Picture a glycine in a loop with a second glycine right behind it: two residues with no side chains, so the bare backbone is what a partner gets to hold. That pair is the most distinctive feature of today's site. It belongs to the nucleoid-associated protein XfasM23_1122 from Xylella fastidiosa, and the binder we bring to it is a nanobody. Structures and outcomes alike are computed here, and no experiment has confirmed any of them.

The target chain reads: MMRGNIAQLMQQAQKMQENLQRAQEELAKLEVTGSAGGSMVSVILSGTKECRKVRIDPSILNDQEMIEDLIAAAFNDASNKVDAESKERMGSATLGMSLPPGFKLPF

The nanobody we start from reads: QVQLQESGGGLVQAGGSLRLSCKASGIILRKILVTWYRQAPGKERELVALIRPSGITQTVDSVKGRFTISRDNVQNTVYLEMNNLKPEDTAVYYCNAFDFKSARDYWGQGTQVTVSS

In silico complex, binder last:
Amino acid sequence: MMRGNIAQLMQQAQKMQENLQRAQEELAKLEVTGSAGGSMVSVILSGTKECRKVRIDPSILNDQEMIEDLIAAAFNDASNKVDAESKERMGSATLGMSLPPGFKLPF
Amino acid sequence: QVQLQESGGGLVQAGGSLRLSCKASGIILRKILVTWYRQAPGKERELVALIRPSGITQTVDSVKGRFTISRDNVQNTVYLEMNNLKPEDTAVYYCNAFDFKSARDYWGQGTQVTVSS
Repeated sequence: MMRGNIAQLMQQAQKMQENLQRAQEELAKLEVTGSAGGSMVSVILSGTKECRKVRIDPSILNDQEMIEDLIAAAFNDASNKVDAESKERMGSATLGMSLPPGFKLPF
Repeated sequence: QVQLQESGGGLVQAGGSLRLSCKASGIILRKILVTWYRQAPGKERELVALIRPSGITQTVDSVKGRFTISRDNVQNTVYLEMNNLKPEDTAVYYCNAFDFKSARDYWGQGTQVTVSS
């Protein structure tokens, strides 16, 4: 009985690890757009927060300080959206698994 | 709680004038970047004019000399005065307020401007 319970827990842990790895791979393919000042600056981040593109509205190109402030804000907006998406996808990957106290996953 | 309400849109003949208002509650427009955007059917939303906290204004070339943005600090309202209107100015006009301190954007619901030829 105890051996069957341990084997079942290890199988669940392996499945959870596979689901988490798949979720992380899908996050790397995801693109999220943050913006600031409406659409004056847009920043595209991957699900792993790699910056893929920055777009700046041509009408503000002569205002360096505003551009710098809006880029920072747009990046943070995109980063917050990535965090929310990552939390949702990683939560789904656990499949509601529960572990006994003191048990640690093999990964 | 921040709210922006645009008003002043409507139907006008080419060559006419309108004044749009963006009235705010929950934020002080003198302290933030306020921008007018417009979106015509089937087109991307485009920047029209902006006013900075300093009072510095900018307008895009397509409306330069015809549109003027201004701010009334007592009424906490930003205006877009539109003169010599053309059919290509037909769009839904949106007010955006961006607070640099909180790094948050706020949008109004939009007001329709229709310019008949």

Numbers simply count along each chain as shown, not by an antibody scheme. The glycines are the target's G37 and G38. Next to them, M40 offers a greasy strand residue, and across the way lie helices carrying M66, L70 and A73, with the acids D63 and D69 close by. In the starting model the binder's D105, in CDR3, hydrogen-bonds through its side chain to the backbone of both glycines, and framework Y37 does the same to G37, S39 and M40. F98, also in CDR3, sits against A36, G37, L70 and A73. Each trial changes three binder residues in the best design so far, which I'll call the template.

Trial 1 is T35L/R52E/I56R. In the template, T35 in CDR1 touches M40, R52 in CDR2 forms a salt bridge with D63 and rests on M66, and I56, also in CDR2, has no steady contact. T35L/R52E/I56R in the binder is expected to lower affinity for the target, by a large margin, so the template stands. The model doesn't settle on a placement, so there are no new contacts to read. The salt bridge to D63 can't survive a switch to glutamate, but three changes at once leave the blame open.

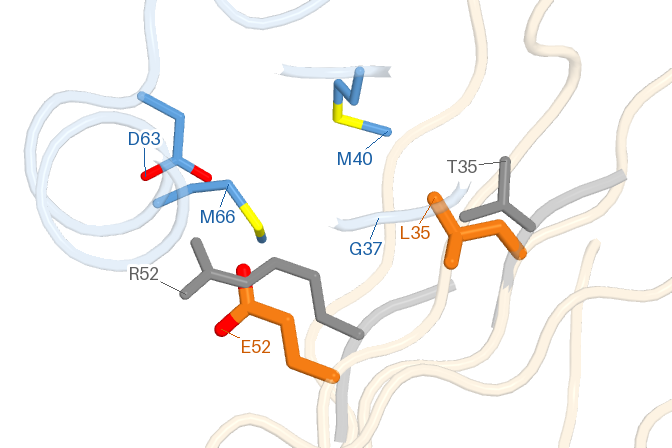
Binder substitutions R52E and T35L near target residues G37, M40, D63 and M66, with the old side chain gray, the new one orange and the target blue. Dashes in these pictures mark polar contacts in a single prediction; the description keeps to bonds found in a majority of the models.

Trial 2 is R52T/F100W/D105S. R52 is the D63 partner we just met, F100 in CDR3 lies against D69 and L70, and D105 holds the glycine backbone. R52T/F100W/D105S is predicted to render the binder, relative to the template, far less potent at binding the target. The template is unchanged, and again no reliable pose emerges. A likely contributor is D105S, since serine is shorter and has no charge to offer the backbone, though nothing here isolates it.

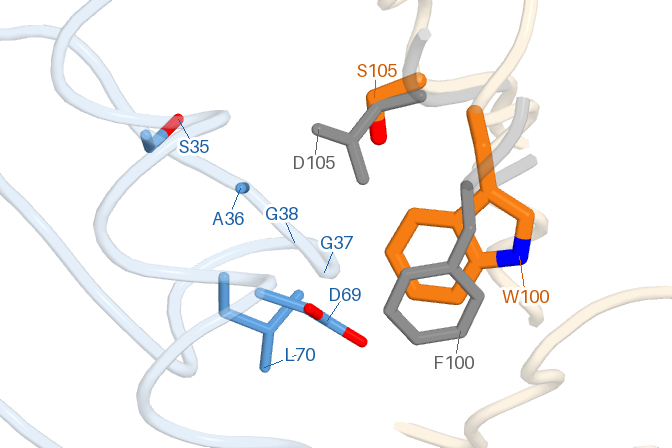
Binder substitutions F100W and D105S, laid onto the earlier design's pose, with target residues S35, A36, G37, G38, D69 and L70.

Trial 3 is I32S/Q58H/F100Q. I32 in CDR1 makes no steady contact, Q58 in CDR2 hydrogen-bonds to the backbone of S59, and F100 covers D69 and L70. Note re I32S/Q58H/F100Q: improves affinity for the target, by prediction, and by a lot. All three substitutions carry forward into a new template. Q100 now hydrogen-bonds to D69 and touches M66, while H58 stays against S59 without the hydrogen bond. S32 still touches nothing steadily. Elsewhere R52 gains hydrogen bonds to N62 and to the backbone of S59, P53 reaches M66, and L33, T35 and L47 let go of M40. A polar side chain beside an acid plausibly helps, but the three changes aren't separated.

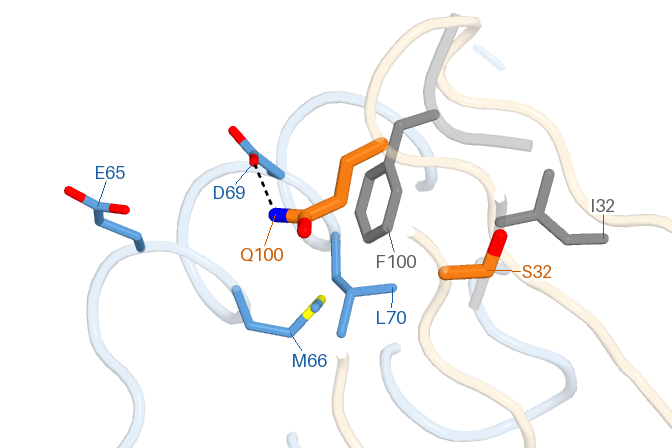
Binder substitutions F100Q and I32S with target residues E65, M66, D69 and L70.

Trial 4 is N96L/F98E/D105S, all in CDR3. N96 sits on G37 and hydrogen-bonds to the backbone of G38, F98 now also reaches M66 and D69, and D105 keeps its grip on the glycines. Predicted affinity for the N96L/F98E/D105S variant goes down, a long way. The template stays, and the modelled complex has no dependable arrangement. F98E probably hurts, because it puts a negative charge among greasy residues and next to the acid D69.

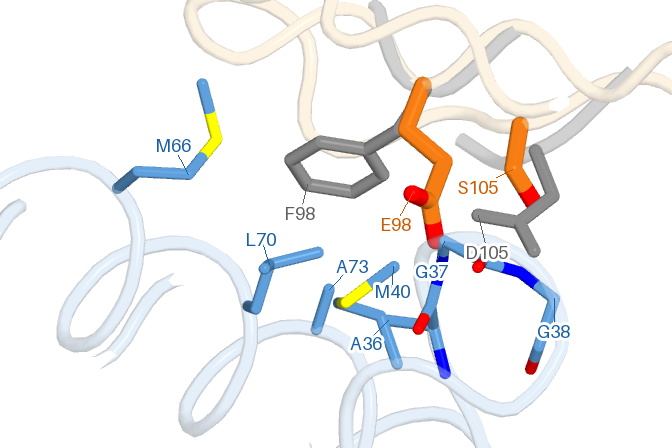
Binder substitutions F98E and D105S, laid onto the earlier design's pose, with target residues A36, G37, G38, M40, M66, L70 and A73.

Trial 5 is R52V/N96V/Q100A. R52 bonds with S59, N62 and D63, N96 with the G38 backbone, and Q100 with D69. R52V/N96V/Q100A in the binder is expected to lower affinity for the target, again substantially, and the template holds. This time there is a pose to inspect. V52 only grazes I60 and D63, V96 grazes G38, and A100 grazes D69. L47 regains M40 and L50 reaches I60, while Y37 loses its bond to the M40 backbone. The simplest inference is that small, nonpolar side chains give up several polar contacts together.

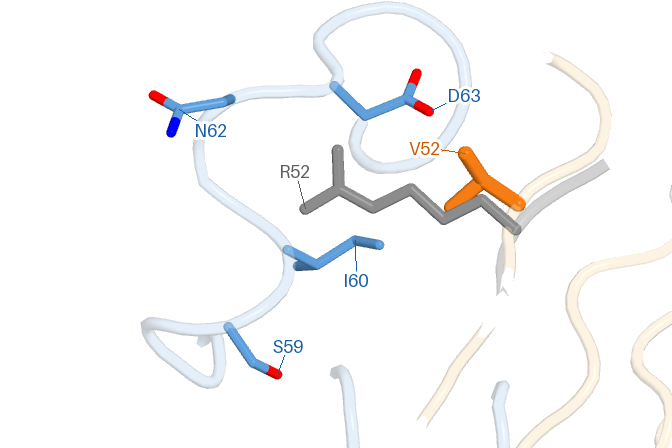
Binder substitution R52V with target residues S59, I60, N62 and D63.

Trial 6 is L33G/R52K/Q100G. L33 in CDR1 touches M66, and R52 and Q100 keep the polar contacts just described. L33G/R52K/Q100G is predicted to render the binder, relative to the template, far less potent at binding the target. We keep the template. No trustworthy pose comes back, so contacts can't explain the drop directly. R52K at least preserves the charge, so the two glycines, which erase side chains at the interface, look the likelier problem.

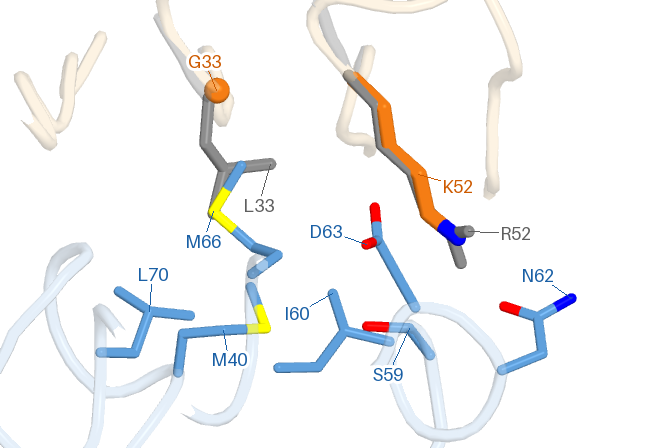
Binder substitutions R52K and L33G, laid onto the earlier design's pose, with target residues M40, S59, I60, N62, D63, M66 and L70.

Trial 7 is H58Y/A103P/D105G. H58 rests on S59, A103 in CDR3 just grazes A73, and D105 bonds to the glycine backbone. Note re H58Y/A103P/D105G: weakens affinity for the target, by prediction, and severely. The template survives, and the model can't place the variant with confidence. D105G removes the side chain that makes those backbone bonds, and proline may stiffen the loop, so either could be responsible.

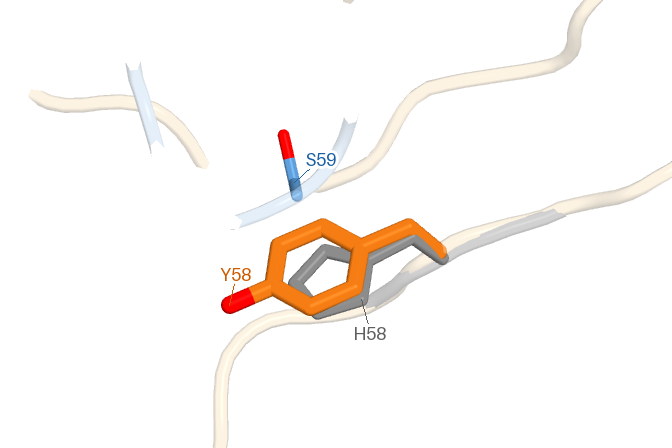
Binder substitution H58Y, laid onto the earlier design's pose, with target residue S59.

Trial 8 is R52L/H58E/A103R. The old R52 has its salt bridge to D63 and its bonds at S59 and N62, H58 has S59, and A103 has little. Predicted affinity for the R52L/H58E/A103R variant stays about the same, so the template isn't replaced. L52 keeps touching D63 and adds M66 but drops the polar bonds, E58 stays against S59, and R103 forms a salt bridge with D69. Perhaps that new charge pair offsets what R52 gave up.

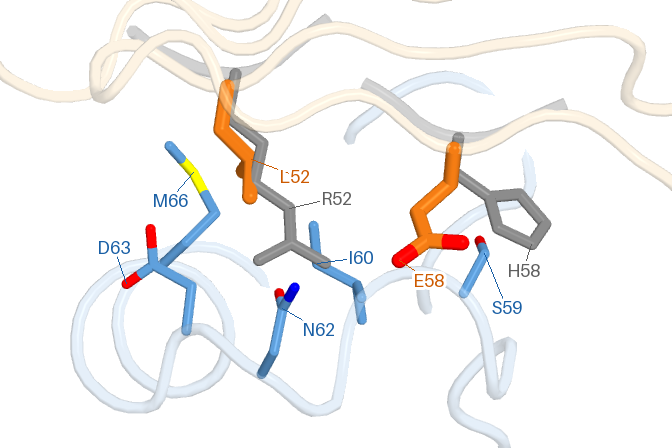
Binder substitutions R52L and H58E with target residues S59, I60, N62, D63 and M66.

Trial 9 is L33R/T35I/D105N. L33 touches M66, T35 has only a light brush with M40, and D105 holds the glycine loop. L33R/T35I/D105N in the binder is expected to lower affinity for the target, and greatly. Nothing carries forward, and no firm pose is found. L33R trades a greasy side chain for a charged one beside a methionine, and D105N keeps the size but loses the charge. Either may matter, and the trial can't say which.

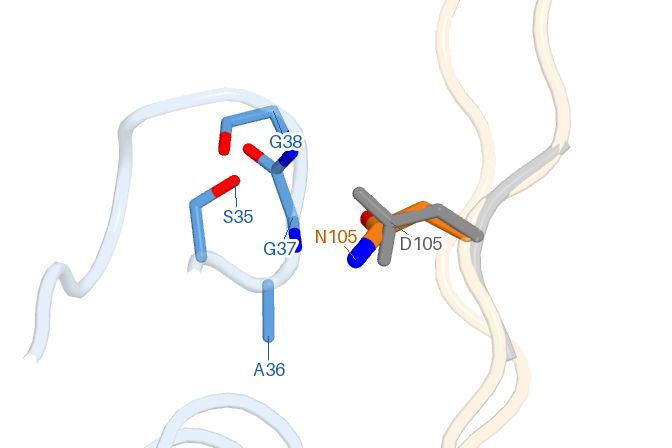
Binder substitution D105N, laid onto the earlier design's pose, with target residues S35, A36, G37 and G38.

Trial 10 is R52E/S102L/A103R. R52 has its familiar bonds with D63, N62 and S59, S102 in CDR3 touches nothing steadily, and A103 grazes A73. R52E/S102L/A103R is predicted to render the binder, relative to the template, more potent at binding the target, a plain gain. All three become part of the template. R103 pairs its charge with D69 and covers A72. L102 still has no steady contact, and Q100 now also lies against D69, with L50 against S59. E52 touches I60 and D63, although it and D63 are both negative. The gain therefore more likely comes from R103 than from E52, but they arrive together.

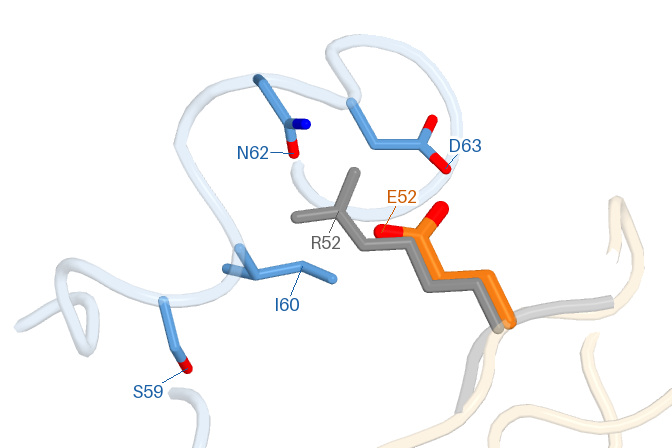
Binder substitution R52E with target residues S59, I60, N62 and D63.

Trial 11 is L33F/N96S/F98Y. L33 now reaches I60, M66 and L70, N96 sits on G37, and F98 fills the space among A36, G37, M66, D69, L70 and A73. Note re L33F/N96S/F98Y: weakens affinity for the target, by prediction, and strongly. The template remains, with no usable pose for the variant. One candidate is F98Y, which brings a polar hydroxyl into a mostly greasy pocket.

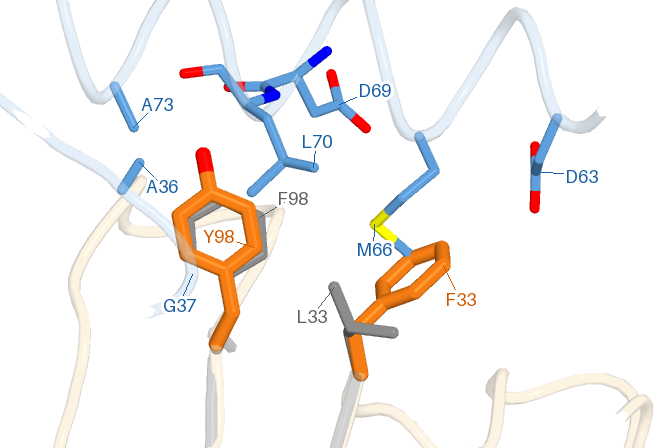
Binder substitutions F98Y and L33F, laid onto the earlier design's pose, with target residues A36, G37, D63, M66, D69, L70 and A73.

Trial 12 is L33A/F98Y/R103F. L33 and F98 have the greasy contacts just listed, and R103 has its salt bridge with D69. Predicted affinity for the L33A/F98Y/R103F variant goes down, far down, and the template stays. Here the binder docks differently: A33 touches G37, Y98 meets G38 and S39, and F103 lands on T33. Losing L33's bulk and R103's charge may have loosened the original placement, but a shifted pose doesn't allow residue-by-residue bookkeeping.

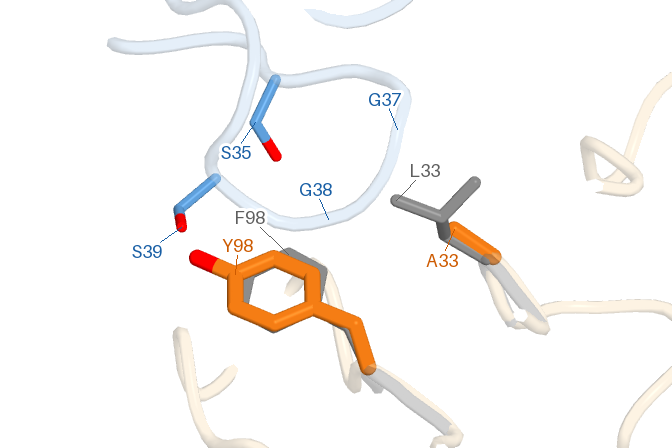
Binder substitutions F98Y and L33A, with the old binder laid onto the new pose, and target residues S35, G37, G38 and S39.

Trial 13 is L50I/F98L/R103K. L50 in CDR2 touches M40 and S59, F98 fills its pocket, and R103 pairs with D69. L50I/F98L/R103K in the binder is expected to lower affinity for the target, once more by a large margin. The template is kept, and the variant has no settled pose. These are conservative swaps: greasy stays greasy and positive stays positive. F98L does lose the aromatic ring, which is a reasonable suspect, no more.

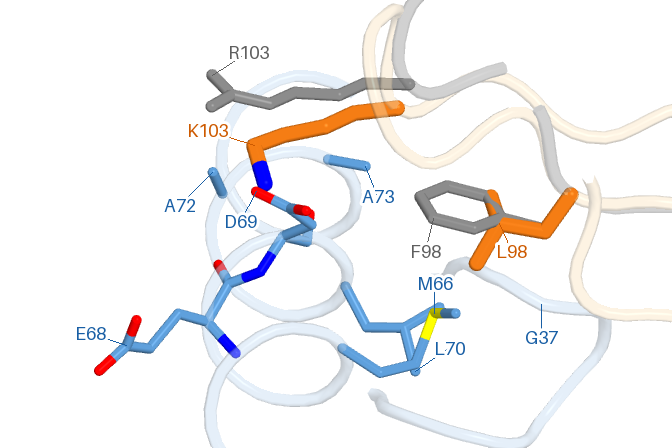
Binder substitutions F98L and R103K, laid onto the earlier design's pose, with target residues G37, M66, E68, D69, L70, A72 and A73.

Trial 14 is L50W/E52Y/F98Y. L50 touches M40 and S59, E52 touches I60 and D63, and F98 is in its pocket. L50W/E52Y/F98Y is predicted to render the binder, relative to the template, far less potent at binding the target, so nothing is adopted. The pose is readable. W50 keeps both of its contacts, and Y52 swaps I60 for M66. Y98 hydrogen-bonds to D69, side chain and backbone, but no longer reaches A36, G37 or M66. Around them, H58 loses S59 and Q100 loses its packing against D69. The tyrosine's polar hydroxyl seems to favor the acid over the greasy pocket, a plausible part of the cost.

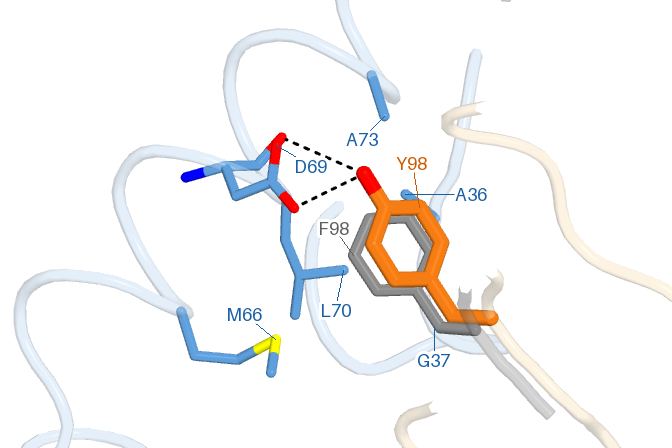
Binder substitution F98Y with target residues A36, G37, M66, D69, L70 and A73.

Trial 15 is L33F/I56D/Q100F. L33 covers I60, M66 and L70, I56 only brushes N62, and Q100 hydrogen-bonds to D69 while touching M66. Note re L33F/I56D/Q100F: weakens affinity for the target, by prediction, and heavily. The template is untouched. F33 still meets I60 and M66, adds G37 and M40, and drops L70. D56 touches nothing steadily, and F100 keeps M66 and D69 without the hydrogen bond. L50 loses both M40 and S59. So many contacts persist that they don't really explain so large a drop.

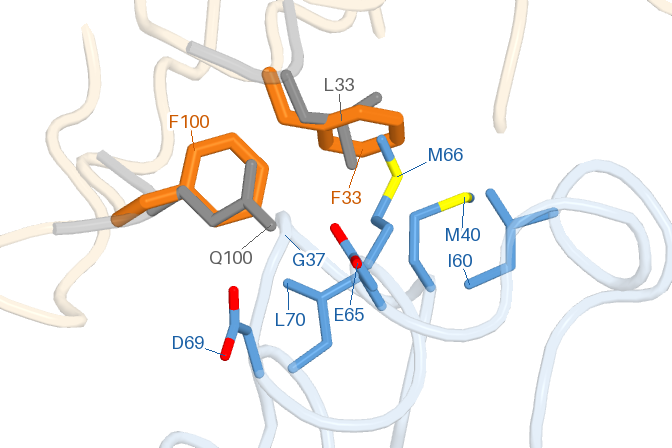
Binder substitutions L33F and Q100F with target residues G37, M40, I60, E65, M66, D69 and L70.

Trial 16 is E52H/N96S/D105L. E52 touches I60 and D63, N96 sits on G37, and D105 bonds to the backbone of G37 and G38. Predicted affinity for the E52H/N96S/D105L variant goes down, steeply. The template stands, and no pose can be relied on. D105L replaces a charged side chain with one that can't hydrogen-bond at all, probably a serious loss at this loop, though the other two changes can't be cleared.

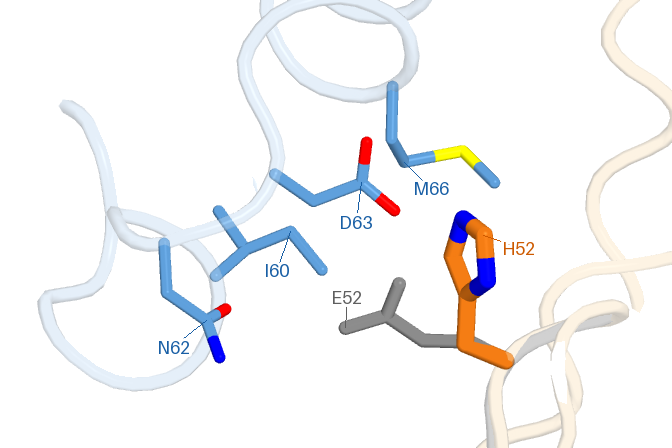
Binder substitution E52H, laid onto the earlier design's pose, with target residues I60, N62, D63 and M66.

Trial 17 is E52Q/H58Y/Q100F. E52 lies near D63 with its matching negative charge, H58 rests on S59, and Q100 bonds to D69. E52Q/H58Y/Q100F in the binder is expected to leave affinity for the target about intact, and the template isn't replaced. Q52 hydrogen-bonds to N62 and the S59 backbone and touches M66. Y58 stays on S59, and F100 keeps M66 and D69 but not its hydrogen bond. F98 and P53 both lose M66. Perhaps the polar bonds gained at 52 balance the one lost at 100.

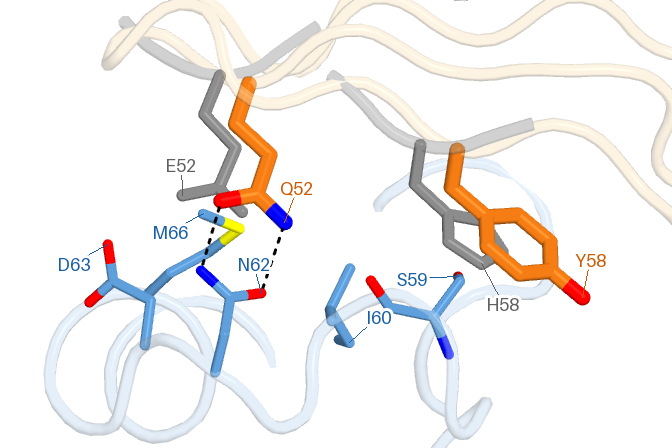
Binder substitutions E52Q and H58Y with target residues S59, I60, N62, D63 and M66.

Trial 18 is L50F/R103K/D105S. L50 touches M40 and S59, R103 pairs with D69 and covers A72, and D105 holds the glycines. L50F/R103K/D105S is predicted to render the binder, relative to the template, far less potent at binding the target. No confident placement results, and the template keeps its place. D105S again swaps a charged side chain for a short neutral one, which fits a weakened hold on the loop without proving it.

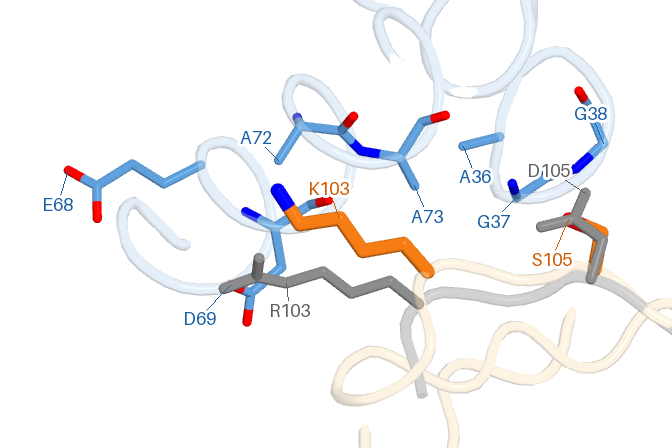
Binder substitutions D105S and R103K, laid onto the earlier design's pose, with target residues A36, G37, G38, E68, D69, A72 and A73.

The best design overall is therefore the one from trial 10. It carries I32S, R52E, Q58H, F100Q, S102L and A103R, and its predicted affinity is far above the start's, with moderate confidence in the modelled interface.

Its full sequence: QVQLQESGGGLVQAGGSLRLSCKASGIILRKSLVTWYRQAPGKERELVALIEPSGITHTVDSVKGRFTISRDNVQNTVYLEMNNLKPEDTAVYYCNAFDQKLRRDYWGQGTQVTVSS

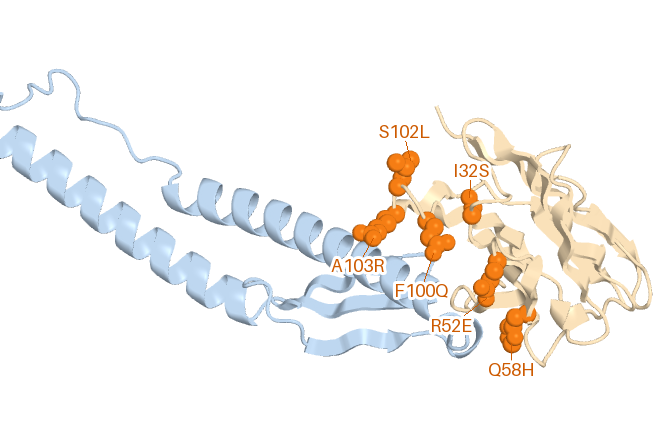
The whole final complex, target pale blue and binder pale orange, with the side chains that differ from the start shown as orange spheres.

So what does this target want? At the glycine loop, the predictions favor an acid at binder position 105. Serine, glycine, asparagine and leucine all appear in variants that fall far behind, always in company, so the case is consistent rather than isolated. Y37 and W107 also touch this loop, but they are never varied. N96 sits here too, and every variant that replaces it does badly, again alongside other changes.

In the greasy pocket, the predictions favor phenylalanine at 98. Glutamate, leucine and tyrosine all come with large losses, so avoid charge there, and be wary even of one added hydroxyl. Leucine looks best kept at 33 and 50, though no trial tests either alone.

Facing D69, an arginine at 103 is the attractive choice: it forms the salt bridge in both variants that introduce it, one level with its template and one better. Lysine doesn't stand in for it in the variants tried, but those also change other key residues. At 100, glutamine can hydrogen-bond to D69, yet phenylalanine is tolerated in one combination, so this position looks forgiving of larger side chains, while alanine and glycine come only with losses.

Position 52 is looser still. Arginine, leucine, glutamate and glutamine all occur in competitive designs, so a salt bridge to D63 isn't essential. Position 58 accepts histidine, glutamate or tyrosine against S59 in the right company. If you design against this site, the predictions favor holding the glycine loop with an acid, filling the pocket with a plain aromatic ring, meeting D69 with arginine, and saving your experiments for the edges.